Interviewer: We have a 66-residue minibinder against a Crp/Fnr family transcriptional regulator from Alphaproteobacteria.

The target sequence is: MLEKIISHFPQLAHLSEDNKKILAQGLHYSKVPKGTTMFSEGSECRGYVMLLHGIVRVQKTSEDGREITLYRVEEGDSCIMTTTCLISDENYSAEGIAETDIEVAVVPPATFNLLLGQSDQFRSFVFETYAKRMSMLMMLVEEVVFKKLDKRLAHMLLESKHDLYTATHHDIATELGSVREVVSRQLKVFERQGLIELGRGVIHIRDRAGLAETAR

The starting binder is: MTEEEVKENAVALTKEAVRLLFEFDNVDDDDGEDADEKEPELDKQAEELLKAMRKMLKEFKEFLKQ

Structure prediction before any mutation:
């Protein structure tokens, strides 16, 4: 079990043998089906989430019941929302939903706090991972608020004469001077709005008028 | 800066970033002049947040070297 987790989070290999044992004894591995709520806004912190496979969507629900995606946690990442609640000893400020079937390792609060207090290697792992996620969050804020990524992306899609746009999210990010994770988030927003349909390496344009409205 | 102060600052900035992303998406779905009025205020808040987050990441990097 711990070997599988280390293969996805190799920095954990640097823990002492005693602290590896503590981690292995405390953590919970599970397979979770698509659609499962991993954590709810306002609920007590249940542990540090490390995603081994699949995607978790972190979102909030607006007053009219519409789900607003904040960001996604992908395999090989930990969830900043669960780190935040453990560090601050506060309830979750958003909800996490399994967007695909997932495999997850969860470190309960007691084990997390013990290792954080006694293991320099675990502390470095947690805070370095947190810094990476904070940097990505900064990029999301900058791209969404200032660089008007939604307008730029809609404009790029409309340049195609056909209703099929062939590109990876990485290629699109390179073209727009952005990063894949940020572009992927915006494309999912468009898909939720019914403007496009996402496929492997392709984007199907479903509502050109709606894209034109966004691009304006 | 102490470990506790680094943790508190990082948590506060993360929560603020999440709040701004939520508010901005909510404004984009609003119609009319209310959306326009909220957007300049959110832009100012986002600018202040990004400045604080850049400073925090620099402090984080120095903290982790200890």
């Amino acid at each position: 079990m711990l070997e599988k987790i280390i293969s996805h989070f190799p920095q954990l290999a640097h823990l002492s043998e005693d602290n590896k044992k503590i981690l292995a004894q405390g953590l919970h591995y599970s397979k979770v089906p698509k659609g499962t709520t991993m954590f709810s806004e306002g609920s007590e912190c249940r542990g540090y989430v490390m995603l081994l496979h699949g995607i978790v969507r972190v979102q909030k629900t607006s007053e009219d019941g519409r789900e607003i995606t904040l960001y996604r946690v992908e395999e090989g990442d930990s969830c900043i929302m669960t780190t935040t609640c453990l560090i601050s000893d506060e309830n979750y400020s958003a909800e996490g939903i399994a967007e695909t079937d997932i495999e997850v390792a969860v470190v309960p609060p007691a084990t997390f706090n013990l290792l954080l207090g006694q293991s320099d290697q675990f502390r470095s792992f947690v805070f370095e991972t947190y810094a990476k996620r904070m940097s990505m969050l900064m990029m999301l804020v900058e791209e969404v608020v200032f660089k008007k990524l939604d307008k730029r992306l809609a404009h790029m899609l409309l340049e195609s004469k056909h209703d099929l746009y062939t590109a990876t999210h990485h290629d699109i990010a390179t073209e727009l001077g952005s990063v894949r994770e940020v572009v992927s988030r915006q494309l999912k927003v468009f898909e939720r709005q019914g403007l496009i349909e996402l496929g492997r390496g392709v984007i199907h344009i479903r509502d050109r008028a709606g894209l034109a409205e966004t691009a304006r | 800066m102490t470990e506790e102060e680094v943790k508190e600052n990082a948590v506060a900035l993360t929560k603020e970033a999440v709040r701004l992303l939520f508010e901005f998406d909510n404004v984009d779905d609003d119609d009319g002049e209310d959306a326009d009025e909220k957007e300049p205020e959110l832009d100012k808040q986002a600018e202040e947040l990004l400045k604080a987050m850049r400073k925090m990441l620099k402090e984080f990097k120095e903290f982790l070297k200890q």

How does it sit on the target?

Designer: The structures and outcomes here are all computed predictions, untested by experiment. The binder lays two helices against a mostly helical surface. On helix 1, Val11 meets target Thr84, Ile87 and Ser88, Thr14 hydrogen-bonds to target Tyr130, and Leu21 rests on target Leu140, Val141 and Val144. On helix 2, Leu50, Met53, Leu57 and Phe60 follow a largely hydrophobic stripe from target Phe127 to Phe146.

Interviewer: What happens in the first trial, L57H?

Designer: Binder Leu57 nestles among target Ala131, Met134, Ser135 and Met138. With histidine, the modelled interface deteriorates, so the starting design remains the parent sequence. The variant cannot be placed reliably, leaving its contacts unknown, but a polar ring probably suits this greasy patch poorly.

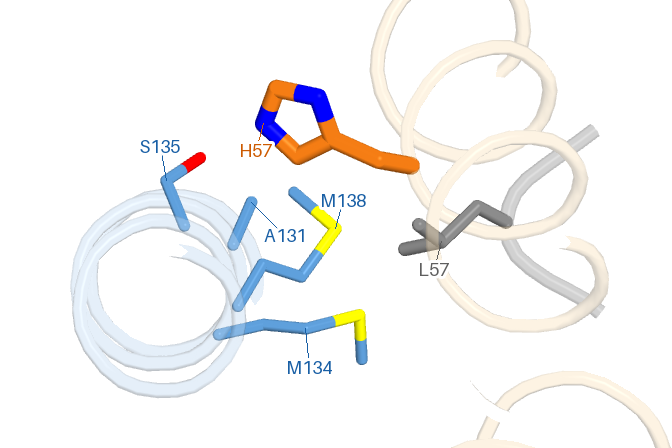
L57H beside target Ala131, Met134, Ser135 and Met138, with the old side chain gray, the new one orange and target residues blue. These views use one predicted model apiece and draw its polar contacts as dashes; the text follows the consensus of the predictions, so the two can differ.

Interviewer: What about P40K, in helix 2?

Designer: Binder Pro40 has no consistent contact with the target. The mutation is predicted to strengthen binding and joins the parent sequence. Lys40 only grazes target Arg152, but contacts shift elsewhere. Binder Asp25 gains a salt bridge to target Arg66, and binder Asp28 trades an unfavorable approach to target Asp150 for a bridge to Lys148. Binder Phe24 also reaches that lysine, while it and Ala46 leave target Val145. Proline disrupts helical hydrogen bonding, so removing it may let the binder settle differently.

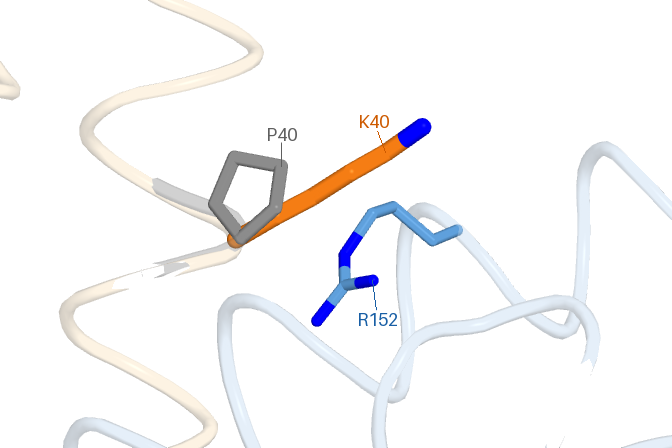
P40K near target Arg152, with the old binder superimposed on the new pose.

Interviewer: And next door, E39Q?

Designer: Binder Glu39 lies against target Lys148 and forms a salt bridge with it. Predicted binding is essentially unchanged, and glutamate stays. Glutamine loses the bridge but still leans on the lysine, suggesting that this charge pair is dispensable.

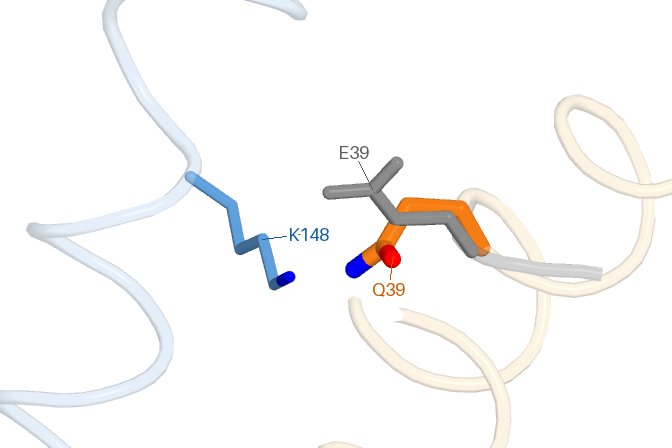
E39Q beside target Lys148.

Interviewer: How does E39P compare?

Designer: It replaces the same glutamate paired with target Lys148. This time the modelled interface deteriorates, and the mutation is dropped. Proline makes no lasting target contact. Binder Asp25 and Asp28 lose their salt bridges, and Asp29 stops packing against target Arg66. Since glutamine is tolerated, lost packing or a distorted helix is a likelier cause than lost charge.

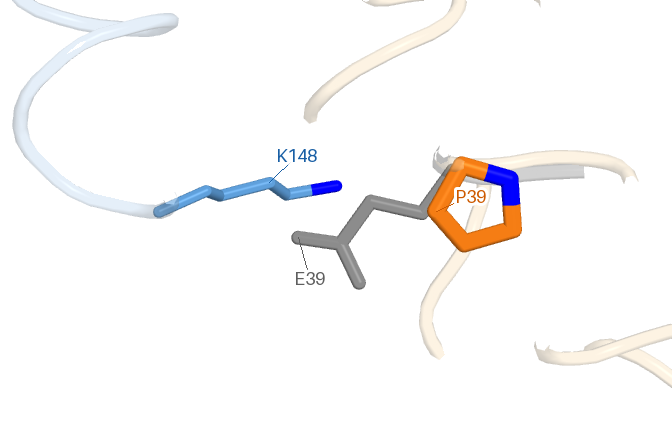
E39P beside target Lys148.

Interviewer: What does D25A do on helix 1?

Designer: Binder Asp25 bridges to target Arg66 and touches Ile68, both in a strand. The modelled interface improves, and Ala25 is carried forward. Alanine keeps the isoleucine contact while giving up the bridge. It favors helices and avoids holding a charge against a hydrophobic side chain, which may outweigh that loss.

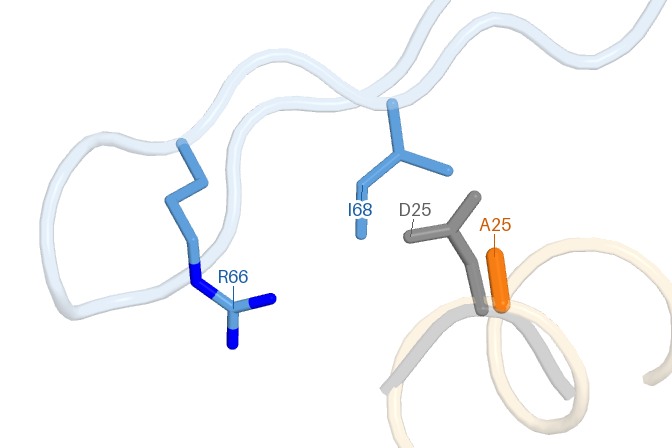
D25A with target Arg66 and Ile68.

Interviewer: How does M56F fare?

Designer: Binder Met56, on helix 2, just brushes target Met134. Phenylalanine is predicted to strengthen binding and enters the parent sequence. Its ring makes fuller contact with that methionine, although binder Phe60 loses touch with target Tyr130. Aromatic rings pair well with methionine, and the broader, stiffer side chain probably fills this space better.

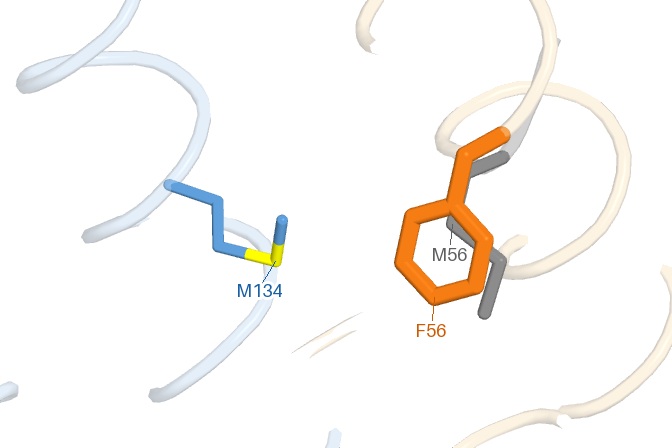
M56F beside target Met134.

Interviewer: Back on helix 1, what about N26M?

Designer: Binder Asn26 hydrogen-bonds to target Arg66. The modelled interface comes out about level, so asparagine remains. Methionine lies against target Ser62 and Ile68 instead, apparently exchanging a polar contact for packing of similar worth.

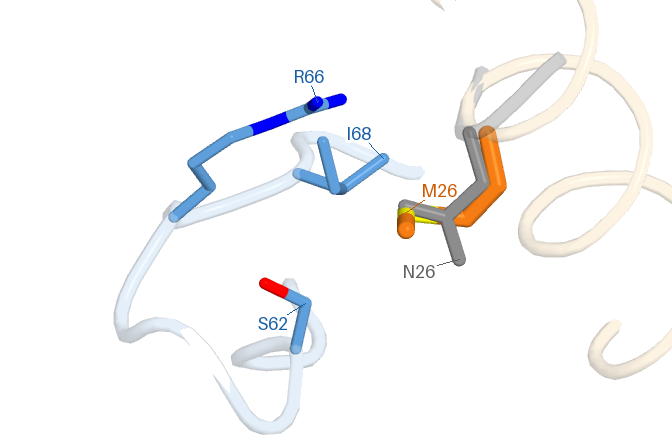
N26M with target Ser62, Arg66 and Ile68.

Interviewer: And N26L?

Designer: The starting point is again the asparagine's hydrogen bond to target Arg66. Predicted binding hardly moves, and the parent sequence stands. Leucine contacts target Ile68, which may just offset the missing bond.

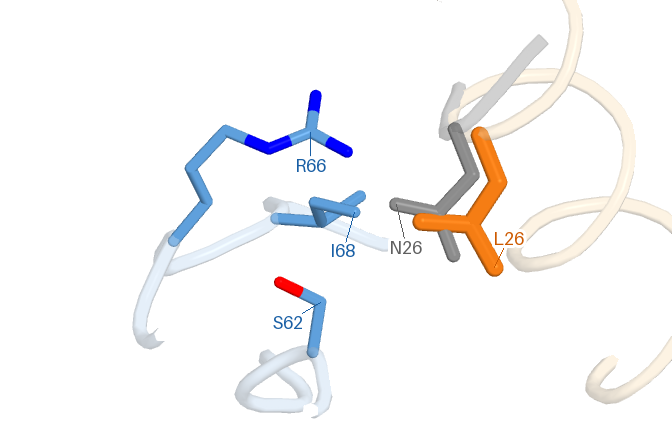
N26L with target Ser62, Arg66 and Ile68.

Interviewer: F22E swaps a ring for an acid. What follows?

Designer: Binder Phe22, on helix 1, covers the target's strand residues Lys60, Thr61, Ser62 and Ile68. The mutation has little effect on predicted binding and is not adopted. Glutamate keeps only the lysine as a partner, but forms a salt bridge with it. Charge pairing seems able to substitute for the ring's wider packing.

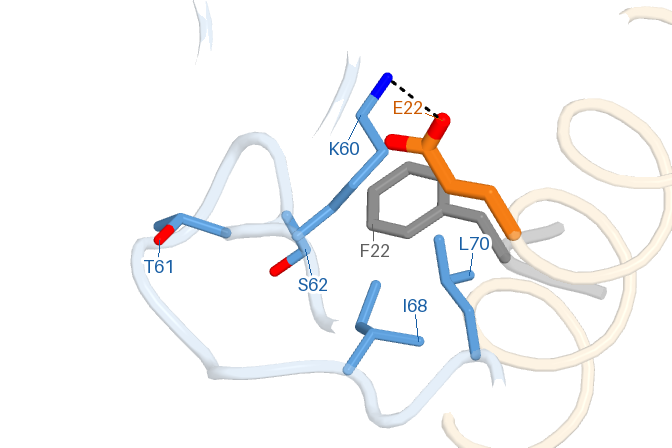
F22E with target Lys60, Thr61, Ser62, Ile68 and Leu70.

Interviewer: What comes of E47Q?

Designer: Binder Glu47, on helix 2, skims Gly177 in a target loop. The modelled interface is no better or worse, so glutamate is retained. Glutamine sits against target Ser178 and hydrogen-bonds to it. That bond may gain little over the ones both groups could make with water.

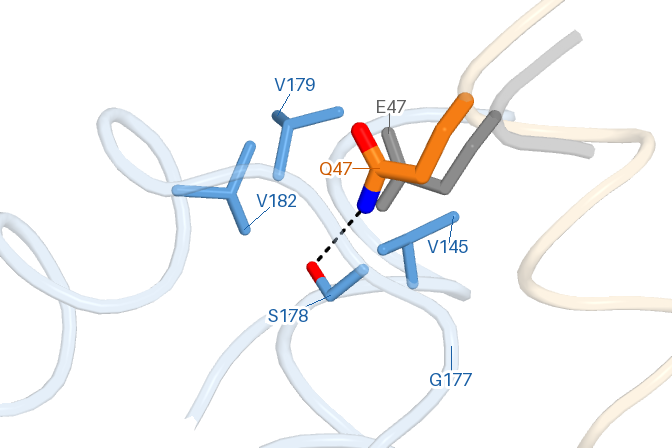
E47Q with target Val145, Gly177, Ser178, Val179 and Val182.

Interviewer: And E3S, near the binder's N-terminus?

Designer: Binder Glu3 forms a salt bridge with target Arg123 and rests on Phe127. Serine is predicted to weaken binding and is set aside. It holds no stable target contact, probably because it lacks both the charge to attract the arginine and the length to reach the ring.

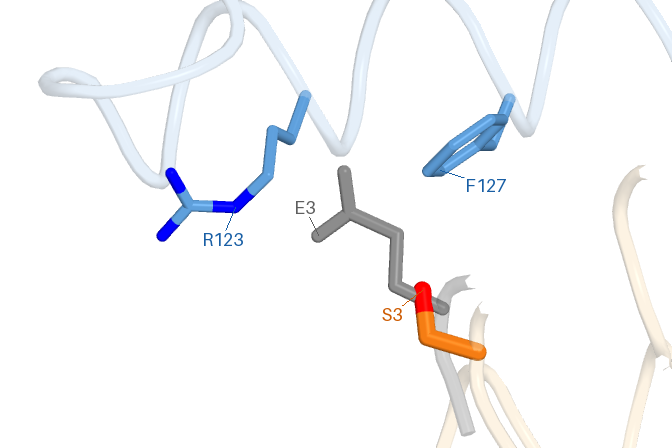
E3S with target Arg123 and Phe127.

Interviewer: What does V18H do?

Designer: Binder Val18, on helix 1, touches target Met81. The modelled interface deteriorates, so valine stays. Histidine keeps that contact, reaches target Leu70 and Tyr71, and hydrogen-bonds to Tyr71 and Ser93. Elsewhere, binder Thr14 shifts from target Ile80 to Thr84, and binder Met53 and Phe56 pick up target Leu137 and Tyr130, respectively. However, binder Lys7 loses target Phe127, and binder Val11 loses target Ile87. The larger ring may nudge helix 1 out of its seat, costing more than the new contacts repay.

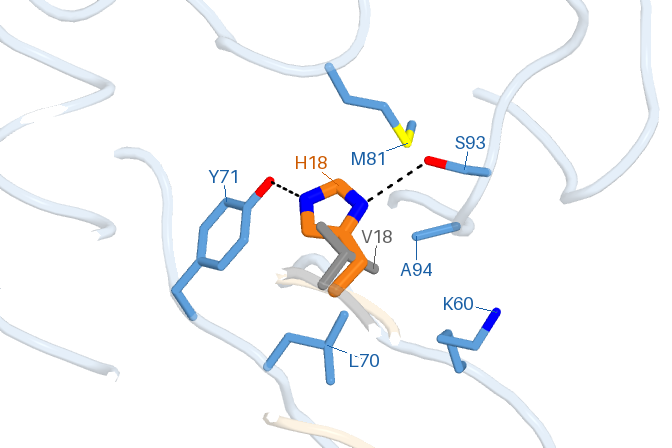
V18H with target Lys60, Leu70, Tyr71, Met81, Ser93 and Ala94.

Interviewer: How about N26Q?

Designer: This lengthens the binder side chain that hydrogen-bonds to target Arg66. Predicted binding is much the same, leaving the parent sequence as it is. Glutamine gives up the bond and touches target Ile68. Together with methionine and leucine, it suggests a tolerant position.

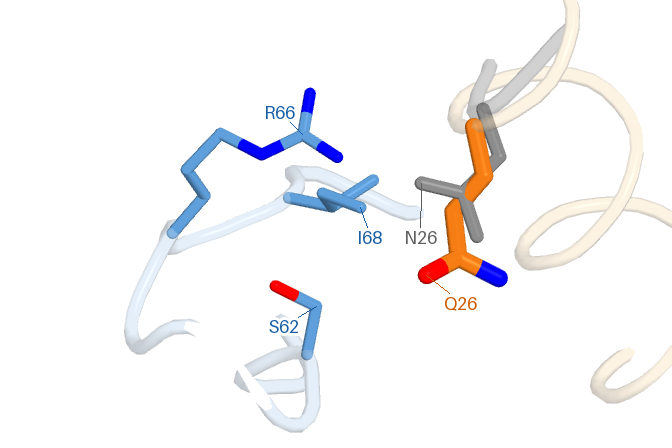
N26Q with target Ser62, Arg66 and Ile68.

Interviewer: What happens with D43I?

Designer: Binder Asp43, on helix 2, makes only glancing contact with target Lys148 and Arg152. With isoleucine the modelled interface improves, and the mutation is kept. Ile43 fits against target Lys148 and Leu149. Binder Phe24 regains target Val145, and binder Asp36 gains a salt bridge and a backbone hydrogen bond with target Arg152. Despite the nearby positive charges, this spot probably favors a nonpolar partner for the leucine and the lysine's hydrocarbon stem.

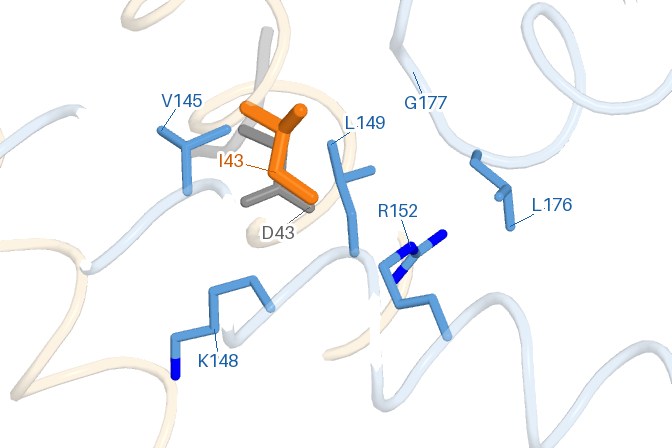
D43I with target Val145, Lys148, Leu149, Arg152, Leu176 and Gly177.

Interviewer: And L13F?

Designer: Binder Leu13 meets target Met134 from helix 1. There is no appreciable change in predicted binding, and leucine stays. Phenylalanine scarcely reaches that methionine, binder Met53 loses contact with it, and binder Asp36 loses its backbone hydrogen bond with target Arg152. The contacts don't explain why these losses cost so little.

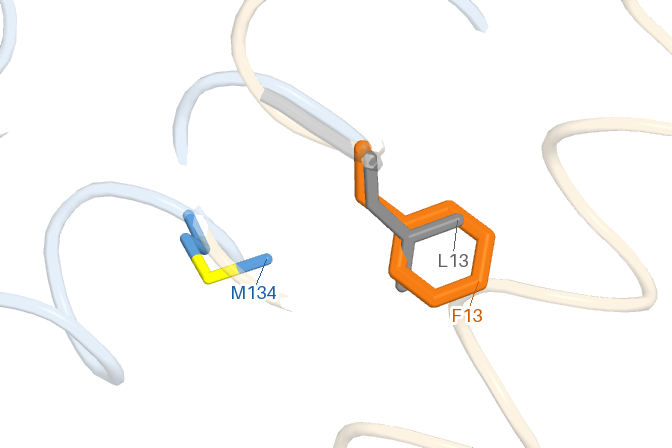
L13F beside target Met134.

Interviewer: Which design comes out best overall?

Designer: The one carrying D25A/P40K/D43I/M56F. Its modelled interface improves greatly on the starting design's and is predicted with confidence.

Its sequence is: MTEEEVKENAVALTKEAVRLLFEFANVDDDDGEDADEKEKELIKQAEELLKAMRKFLKEFKEFLKQ

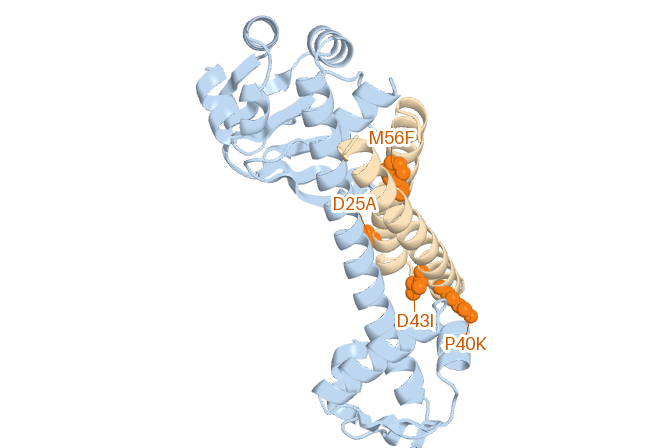
The whole final complex, with the target pale blue, the binder pale orange and the D25A/P40K/D43I/M56F side chains as orange spheres.

Interviewer: So what does this target want from a binder?

Designer: The predictions favor a hydrophobic center with charged partners around it. Binder Leu50, Met53, Phe56, Leu57 and Phe60 cover the target helix bearing Met134 and Met138, with phenylalanine preferred over methionine at 56. Binder Val11, Thr14 and Val18 fit the surface from target Ile80 to Ser88. Two acidic binder positions do better as nonpolar ones: a small alanine at 25 against target Ile68, and a branched isoleucine at 43 against target Lys148 and Leu149.

Around that center, they favor binder Glu3 opposite target Arg123, and a side chain at 39 that can lie along target Lys148. Lysine is preferred over proline at binder position 40, and in the final model it hydrogen-bonds to the backbone of target Thr174 and Glu175. Binder positions 13, 22, 26 and 47 tolerate the alternatives tried. The predictions argue against proline at binder position 39 or 40, histidine at 18 or 57, and shortening Glu3 to serine.